Designing a minibinder for D-alanyl-D-alanine dipeptidase

The target, D-alanyl-D-alanine dipeptidase: MEDYIKVALEASPPIREGEFRDPDLVDVTTVLDNVKLDIRYATTNNFLNVPTYSQAKSFFQRPALMALNEANKKLNALGFGILIHDTYRPWYVTKVFWDATEGFEREFVANPSSGSKHNMGSAVDMTLYDLKTGDVIKMVGTYDEMSDRSYPDYMGGTALERWHRDLMRTYVEAEGFTVVSNEWWHYDHEDWRKYPILNQTFEELLSEK

The starting binder, 67 residues long: MKVNDEGFSIIKQTSDGVTFSRKGKTYDLDFNDPSDIPELAEIFEEIEDPSVEDKLKKIFRLFVKSR

Co-folded model of the target and the binder:
Amino acid sequence: MEDYIKVALEASPPIREGEFRDPDLVDVTTVLDNVKLDIRYATTNNFLNVPTYSQAKSFFQRPALMALNEANKKLNALGFGILIHDTYRPWYVTKVFWDATEGFEREFVANPSSGSKHNMGSAVDMTLYDLKTGDVIKMVGTYDEMSDRSYPDYMGGTALERWHRDLMRTYVEAEGFTVVSNEWWHYDHEDWRKYPILNQTFEELLSEK
Amino acid sequence: MKVNDEGFSIIKQTSDGVTFSRKGKTYDLDFNDPSDIPELAEIFEEIEDPSVEDKLKKIFRLFVKSR
């Protein structure tokens, strides 16, 4: 695993063609009331069994963050908090994911040659938690589960699980987001097209003042 | 859709809310009161018929649009 990380840190992201905004990656906890973080890529609790983030932080482009906050306010009024699993992901981490996977698993990771909307700071992996109890809301499947249960349109599970998944989708998509076709937890904000593939590390972001 | 699926029926629908029944119990959803939404979770735990699930999701979408 360390060899994959070393190789990825020495690589450079592809350059997308077009005109782009300057990035403005904002710590989500400064904007989203009641937000919880479960940044599994900063822990061993991920599909690689090793941390690839140096810190359990969540950064999001300001326009996407403000849009997510409009959904957050409405979700909070219903008694739900947002729990974030991932947002901005440096491009080299996407390369680590790709290089460390093979076969069918690569269908669930972005190809670094085109990057990920996470690399543009414009995708969020999220679920909900109950504001009263603090418990995570049971969805049809779990975060990063590589199965049919991960599809937003999957008709299995319980009616309550499907309703919670669909409730989240309804509020988030009303604010300029689109769920990806195979991951009920992943939403792309429409402005992703306006940002380059980014590779700032969390260390670099936290040292910027 | 069958009228007698779990006894589901719309009793009243206005721009401000929906009243419906299921299995002999009546539910009043005020579109101006999000605290009514937790009652739907109780129903979703017990649903046996996908057509009732679809109808409840449509009612929830009306609530969302009114907000």
């Amino acid at each position: 695993m360390e060899d994959y990380i070393k190789v990825a840190l020495e690589a450079s992201p592809p350059i997308r063609e077009g005109e782009f905004r300057d990035p403005d990656l904002v710590d989500v906890t400064t904007v989203l009331d009641n937000v919880k973080l479960d940044i599994r890529y900063a822990t061993t609790n991920n599909f690689l069994n090793v941390p690839t983030y140096s810190q359990a932080k969540s950064f999001f482009q300001r326009p996407a963050l403000m849009a997510l906050n409009e959904a957050n306010k409405k979700l909070n009024a219903l008694g739900f908090g947002i729990l974030i699993h991932d947002t901005y992901r440096p491009w080299y981490v996407t390369k680590v994911f790709w290089d460390a996977t093979e076969g069918f698993e690569r269908e669930f990771v972005a190809n670094p040659s085109s990057g990920s909307k996470h690399n543009m700071g414009s995708a969020v992996d999220m679920t909900l938690y109950d504001l009263k109890t603090g418990d995570v809301i049971k969805m049809v499947g779990t975060y990063d589960e590589m199965s049919d249960r991960s599809y937003p349109d999957y008709m299995g599970g319980t009616a309550l699980e499907r309703w919670h998944r669909d409730l989240m989708r309804t509020y988030v998509e009303a604010e300029g987001f689109t769920v990806v076709s195979n991951e009920w937890w992943h939403y792309d904000h429409e402005d992703w097209r306006k940002y380059p593939i980014l590779n700032q590390t969390f260390e670099e972001l936290l040292s910027e003042k | 859709m069958k009228v007698n699926d779990e006894g589901f029926s719309i009793i009243k629908q206005t721009s401000d809310g929906v009243t419906f029944s299921r299995k002999g119990k009546t539910y009043d959803l005020d579109f101006n009161d999000p605290s009514d939404i937790p009652e739907l979770a109780e129903i979703f735990e017990e649903i046996e018929d996908p057509s009732v699930e679809d109808k409840l999701k449509k009612i929830f979408r009306l609530f969302v649009k009114s907000r």

The site is largely helical. Target residues L78, A159, L160, W163, L167, T170 and Y171 form a mostly hydrophobic surface, with charged R162 and D166 alongside. Two binder helices lie against it. All structures and binding effects here are computed, so they are presumably sensible estimates, but not measurements. Each candidate is made from the running best, initially the starting binder.

1. Problem: F44, in the binder's first helix, rests on target A159, L160 and W163. Should we prioritize making F44W? Solution: No, predicted binding falls sharply. No reliable pose emerges, so we can only infer that the larger ring fits poorly.

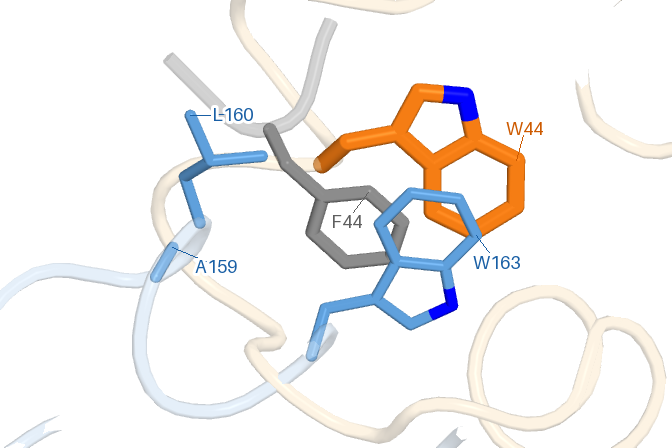
F44W beside target A159, L160 and W163, with the old side chain gray, the new one orange and target residues blue. Dashes in these pictures mark polar contacts in a single prediction; the discussion ignores those that don't recur across predictions.

2. Problem: Binder L40 touches target W163, while V64, in the binder's second helix, touches target T170 and Y171. Is binding stronger or weaker with L40M and V64R? Solution: Weaker, by prediction, and the pose is uncertain. Long, flexible side chains may pack less neatly here, but neither substitution can be blamed alone.

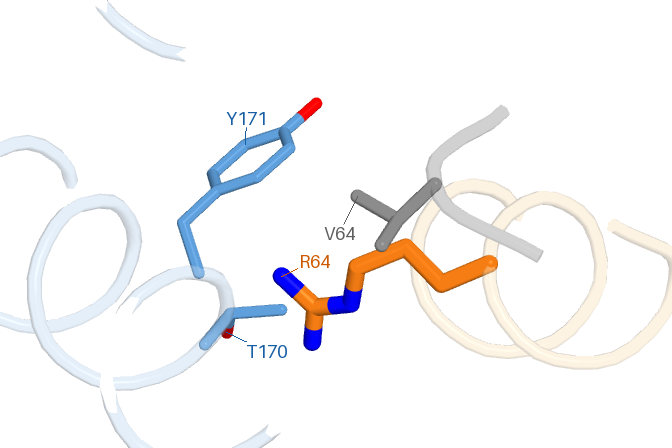
V64R beside target T170 and Y171.

3. Problem: Binder E45 lies against target L160. Does E45W outperform the running best? Solution: No, it is predicted to underperform, with no dependable placement. A neighboring leucine might seem to invite a hydrophobic partner, but tryptophan may be too bulky.

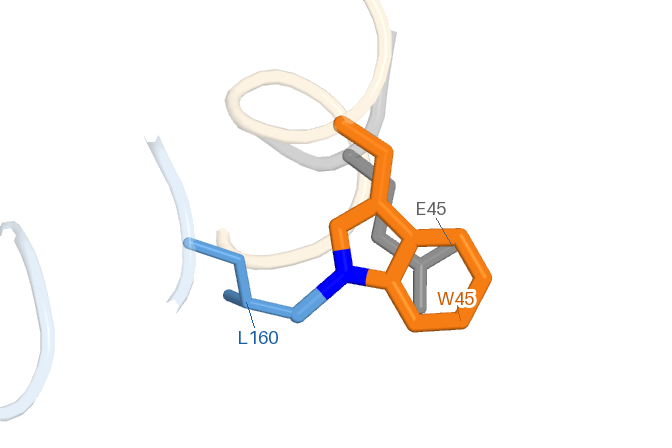
E45W beside target L160.

4. Problem: Binder F44 contacts target A159, L160 and W163, and binder E53 touches target A159 and forms a salt bridge with target R162. Do F44Y and E53A make a better binder? Solution: No, the prediction is a poorer one, with unresolved contacts. Burying a hydroxyl, losing the salt bridge, or both could be responsible.

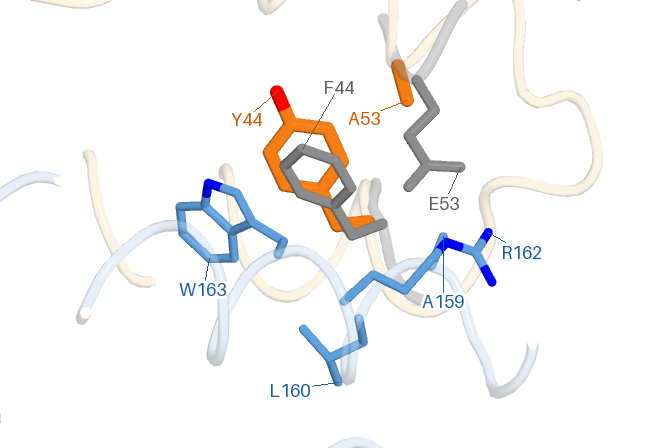
F44Y and E53A beside target A159, L160, R162 and W163.

5. Problem: Binder I37 sits on target L78 and W163, and binder E45 on target L160. Does I37M with E45Y deserve priority? Solution: No, expected binding falls, and the pose is unclear. Both candidates with an aromatic ring at binder position 45 lose ground, suggesting a poor fit, though methionine may contribute here.

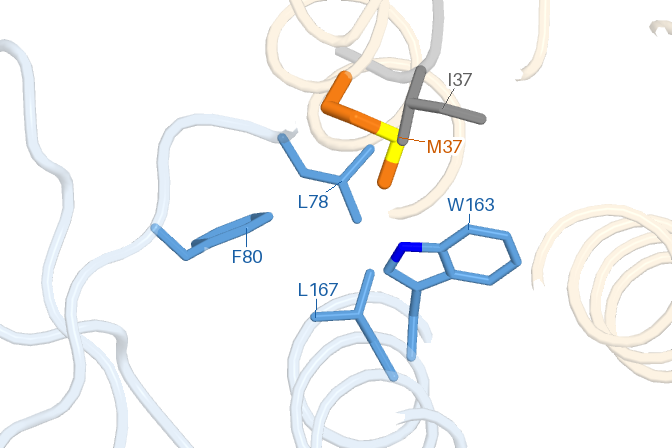
I37M beside target L78, F80, W163 and L167.

6. Problem: K57, in the binder's second helix, forms a salt bridge with target D166 but sits near positively charged target R162. Stronger or weaker with K57F? Solution: Much stronger in the prediction, and this candidate becomes the running best. F57 lies against target W163, D166 and L167, and the pose shifts. Binder P50 gains contact with target M155 and R162, and binder R61 approaches the like-charged target R169. Binder F44 leaves target L160, and binder E53 leaves target A159. Covering hydrophobic surface and relieving the lysine's repulsion probably outweigh the lost salt bridge.

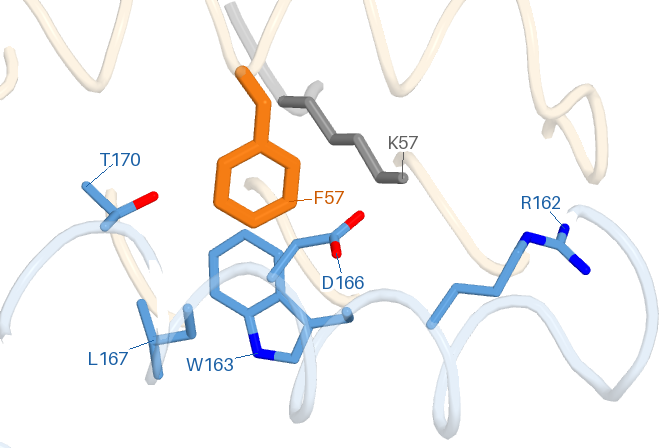
K57F beside target R162, W163, D166, L167 and T170.

7. Problem: With K57F carried forward, binder A41 and F44 both touch target W163. Does A41G with F44I outperform the running best? Solution: No, it underperforms in modelled binding. I44 still meets that tryptophan, while G41 only grazes it. Binder P50 loses target R162, and binder E53 nears the similarly negative target D166. Thinner packing and charge repulsion may both matter.

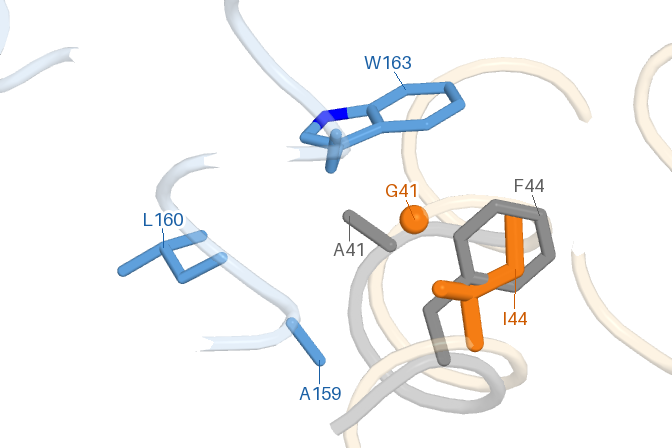
F44I and A41G beside target A159, L160 and W163.

8. Problem: Binder K12, on a strand, has no lasting target contact, and binder A41 touches target W163. Is the candidate with K12E and A41G a better binder? Solution: No, it is predicted to be on par, and the running best stands. E12 also makes no lasting contact, and G41 hardly reaches the tryptophan. Unless the effects cancel, the alanine's methyl group seems dispensable.

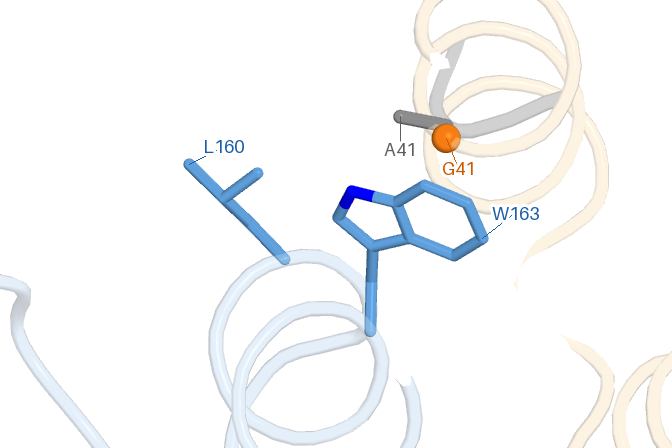
A41G beside target L160 and W163.

9. Problem: P38, in the binder's first helix, has no stable target contact, while binder A41 meets target W163. Should we prioritize P38I with A41G? Solution: Yes, predicted binding rises, and both substitutions join K57F in the running best. I38 reaches target L78, while G41 only brushes target W163. Since A41G brings no evident gain in its earlier pairings, the new hydrophobic contact is the likelier cause, although P38I is not tested alone.

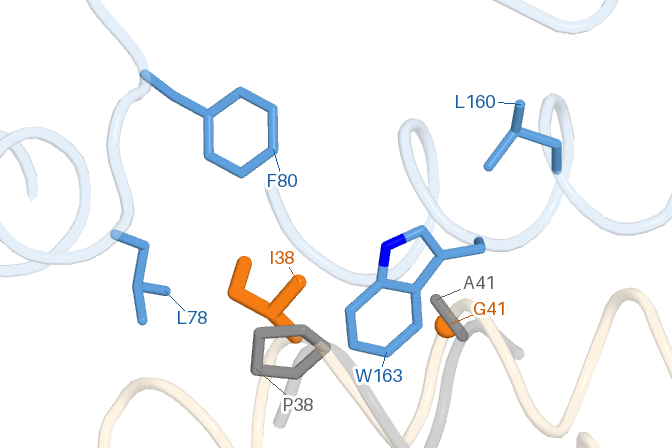
A41G and P38I beside target L78, F80, L160 and W163.

10. Problem: P50, in the binder's second helix, rests against target M155 and R162. Which word fits binding with P50L, stronger or weaker? Solution: Weaker, by a large predicted margin. No trustworthy pose remains to explain why. Proline's compact, rigid ring may fit this spot or set the local backbone shape in a way leucine cannot.

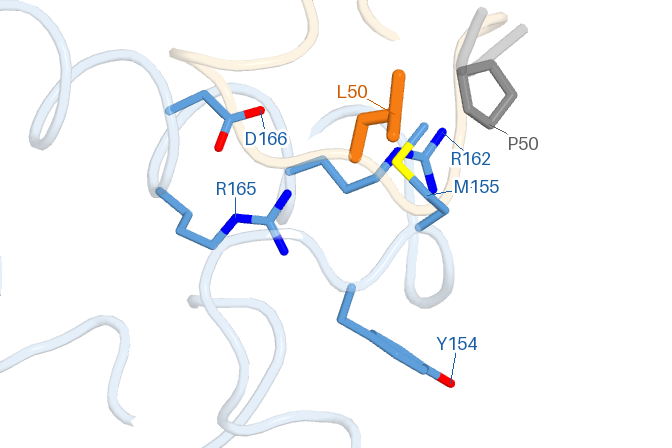
P50L beside target Y154, M155, R162, R165 and D166.

11. Problem: Binder F44 touches target W163, and binder E53 pairs with the charge of target R162. Does F44E with E53Q outperform the running best? Solution: No, it is expected to underperform. E44 stays against the tryptophan. Q53 touches target A159 and hydrogen-bonds to its backbone and to target R162. Binder I38 loses target L78, and binder F60 loses target T170. The new hydrogen bonds probably cannot repay the lost packing, the missing salt bridge and a charge placed on hydrophobic surface.

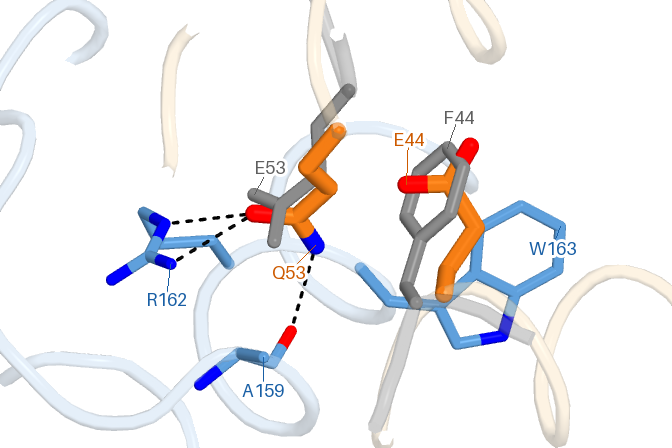
E53Q and F44E beside target A159, R162 and W163.

12. Problem: Binder D5 sits in a loop without persistent target contact. Is the D5K version a better binder? Solution: No, it is computed to be poorer. K5 does not engage the target either, yet binder I38, P50 and R61 part from target L78, R162 and R169, respectively. The effect appears indirect, and local contacts do not explain it.

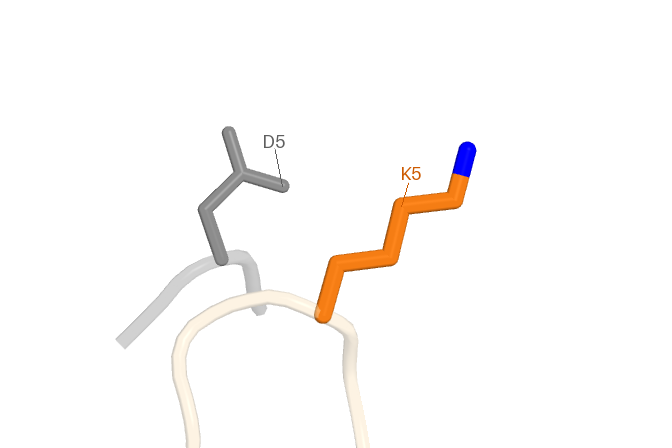
D5K, with no target residue near enough to draw.

13. Problem: D54, in the binder's second helix, has no consistent target partner. Should D54Q move up our queue? Solution: There is no particular reason, as predicted binding is about unchanged, and the substitution is not kept. Q54 touches target M155, but binder I38 loses target L78, so the gain and loss may cancel.

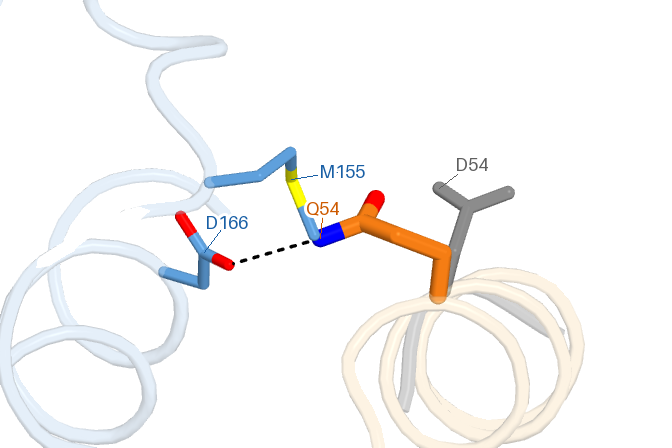
D54Q beside target M155 and D166.

14. Problem: E39, in the binder's first helix, makes no sustained target contact. Stronger or weaker with E39K? Solution: Neither, since modelled binding is about equal, and the running best stays. K39 also finds no regular partner, which may explain why charge reversal is tolerated. Binder P50 loses target R162 without evident cost.

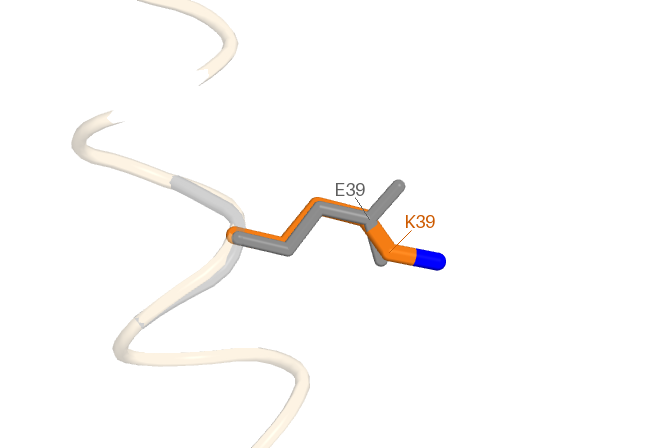
E39K, with no target residue near enough to draw.

15. Problem: Binder E45 touches target L160, and binder F60 spans target L167, T170 and Y171. Does E45L with F60Q outperform the running best? Solution: No, it is predicted to underperform badly and cannot be placed reliably. Trading a well-packed ring for a polar amide is a plausible cause, but every candidate altered at position 45 fares worse, so E45L may share the blame.

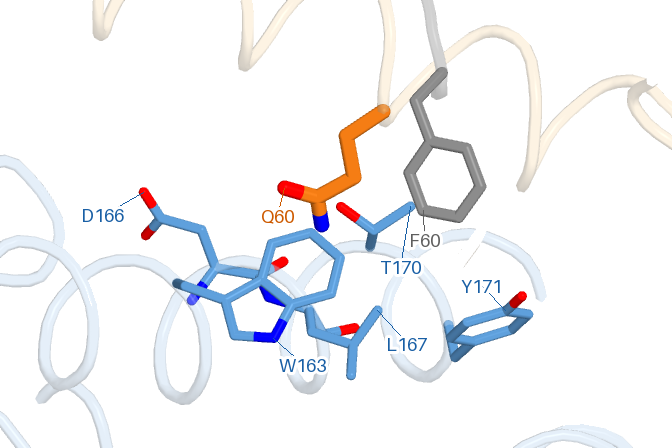
F60Q beside target W163, D166, L167, T170 and Y171.

16. Problem: Binder E53 forms a salt bridge with target R162. Binder R61 touches and hydrogen-bonds to target T170, close to positive target R169. Do E53D and R61L give a better binder? Solution: No, the prediction is a far poorer one, without a settled pose. The shorter aspartate may miss its partner, and leucine's side chain cannot hydrogen-bond. Either loss could outweigh any relief from repulsion.

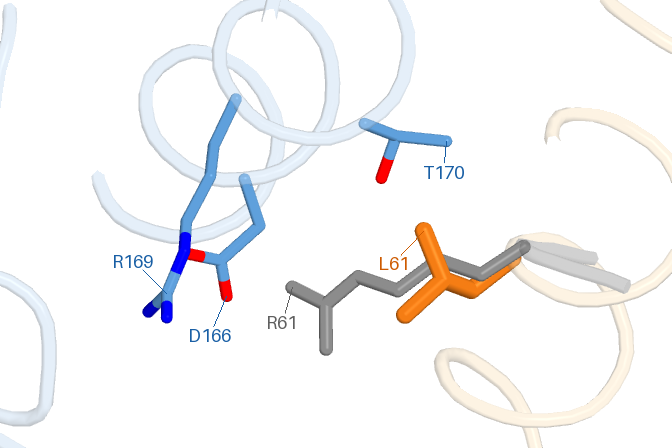
R61L beside target D166, R169 and T170.

The overall best is candidate 9, which carries P38I, A41G and K57F. It has a confidently modelled interface and is predicted to bind far better than the starting binder.

Its sequence: MKVNDEGFSIIKQTSDGVTFSRKGKTYDLDFNDPSDIIELGEIFEEIEDPSVEDKLFKIFRLFVKSR

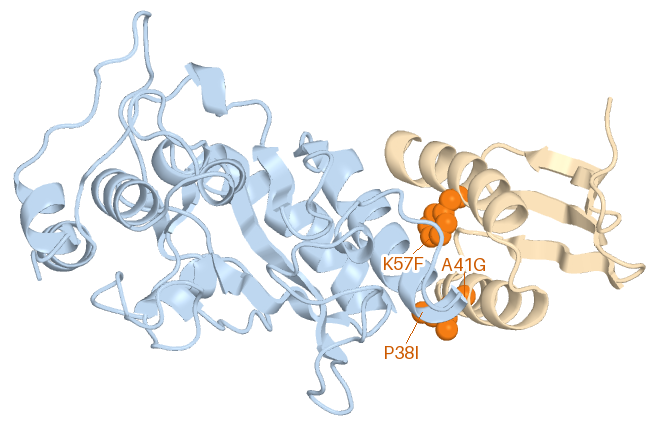
The whole final complex, with the target pale blue, the binder pale orange and side chains that differ from the start as orange spheres.

What does this target want from a binder? The predictions favor hydrophobic coverage around target W163 and L167, most clearly from phenylalanine at binder position 57. On the binder's first helix, I37, L40 and F44 also meet target W163, while I37 and I38 cover target L78, and glycine is tolerated at position 41. On the second helix, aromatic F60 and compact V64 cover target T170 and Y171, and P50 sits against target M155 and R162.

Around this core, the predictions favor keeping binder E45 against target L160, binder E53 paired with target R162, and binder R61 hydrogen-bonded to target T170, though the evidence for the last two comes from paired substitutions. They disfavor tryptophan at binder positions 44 and 45, leucine at 50 and lysine at 5, and, less certainly, polar replacements for binder F44, F60 and V64.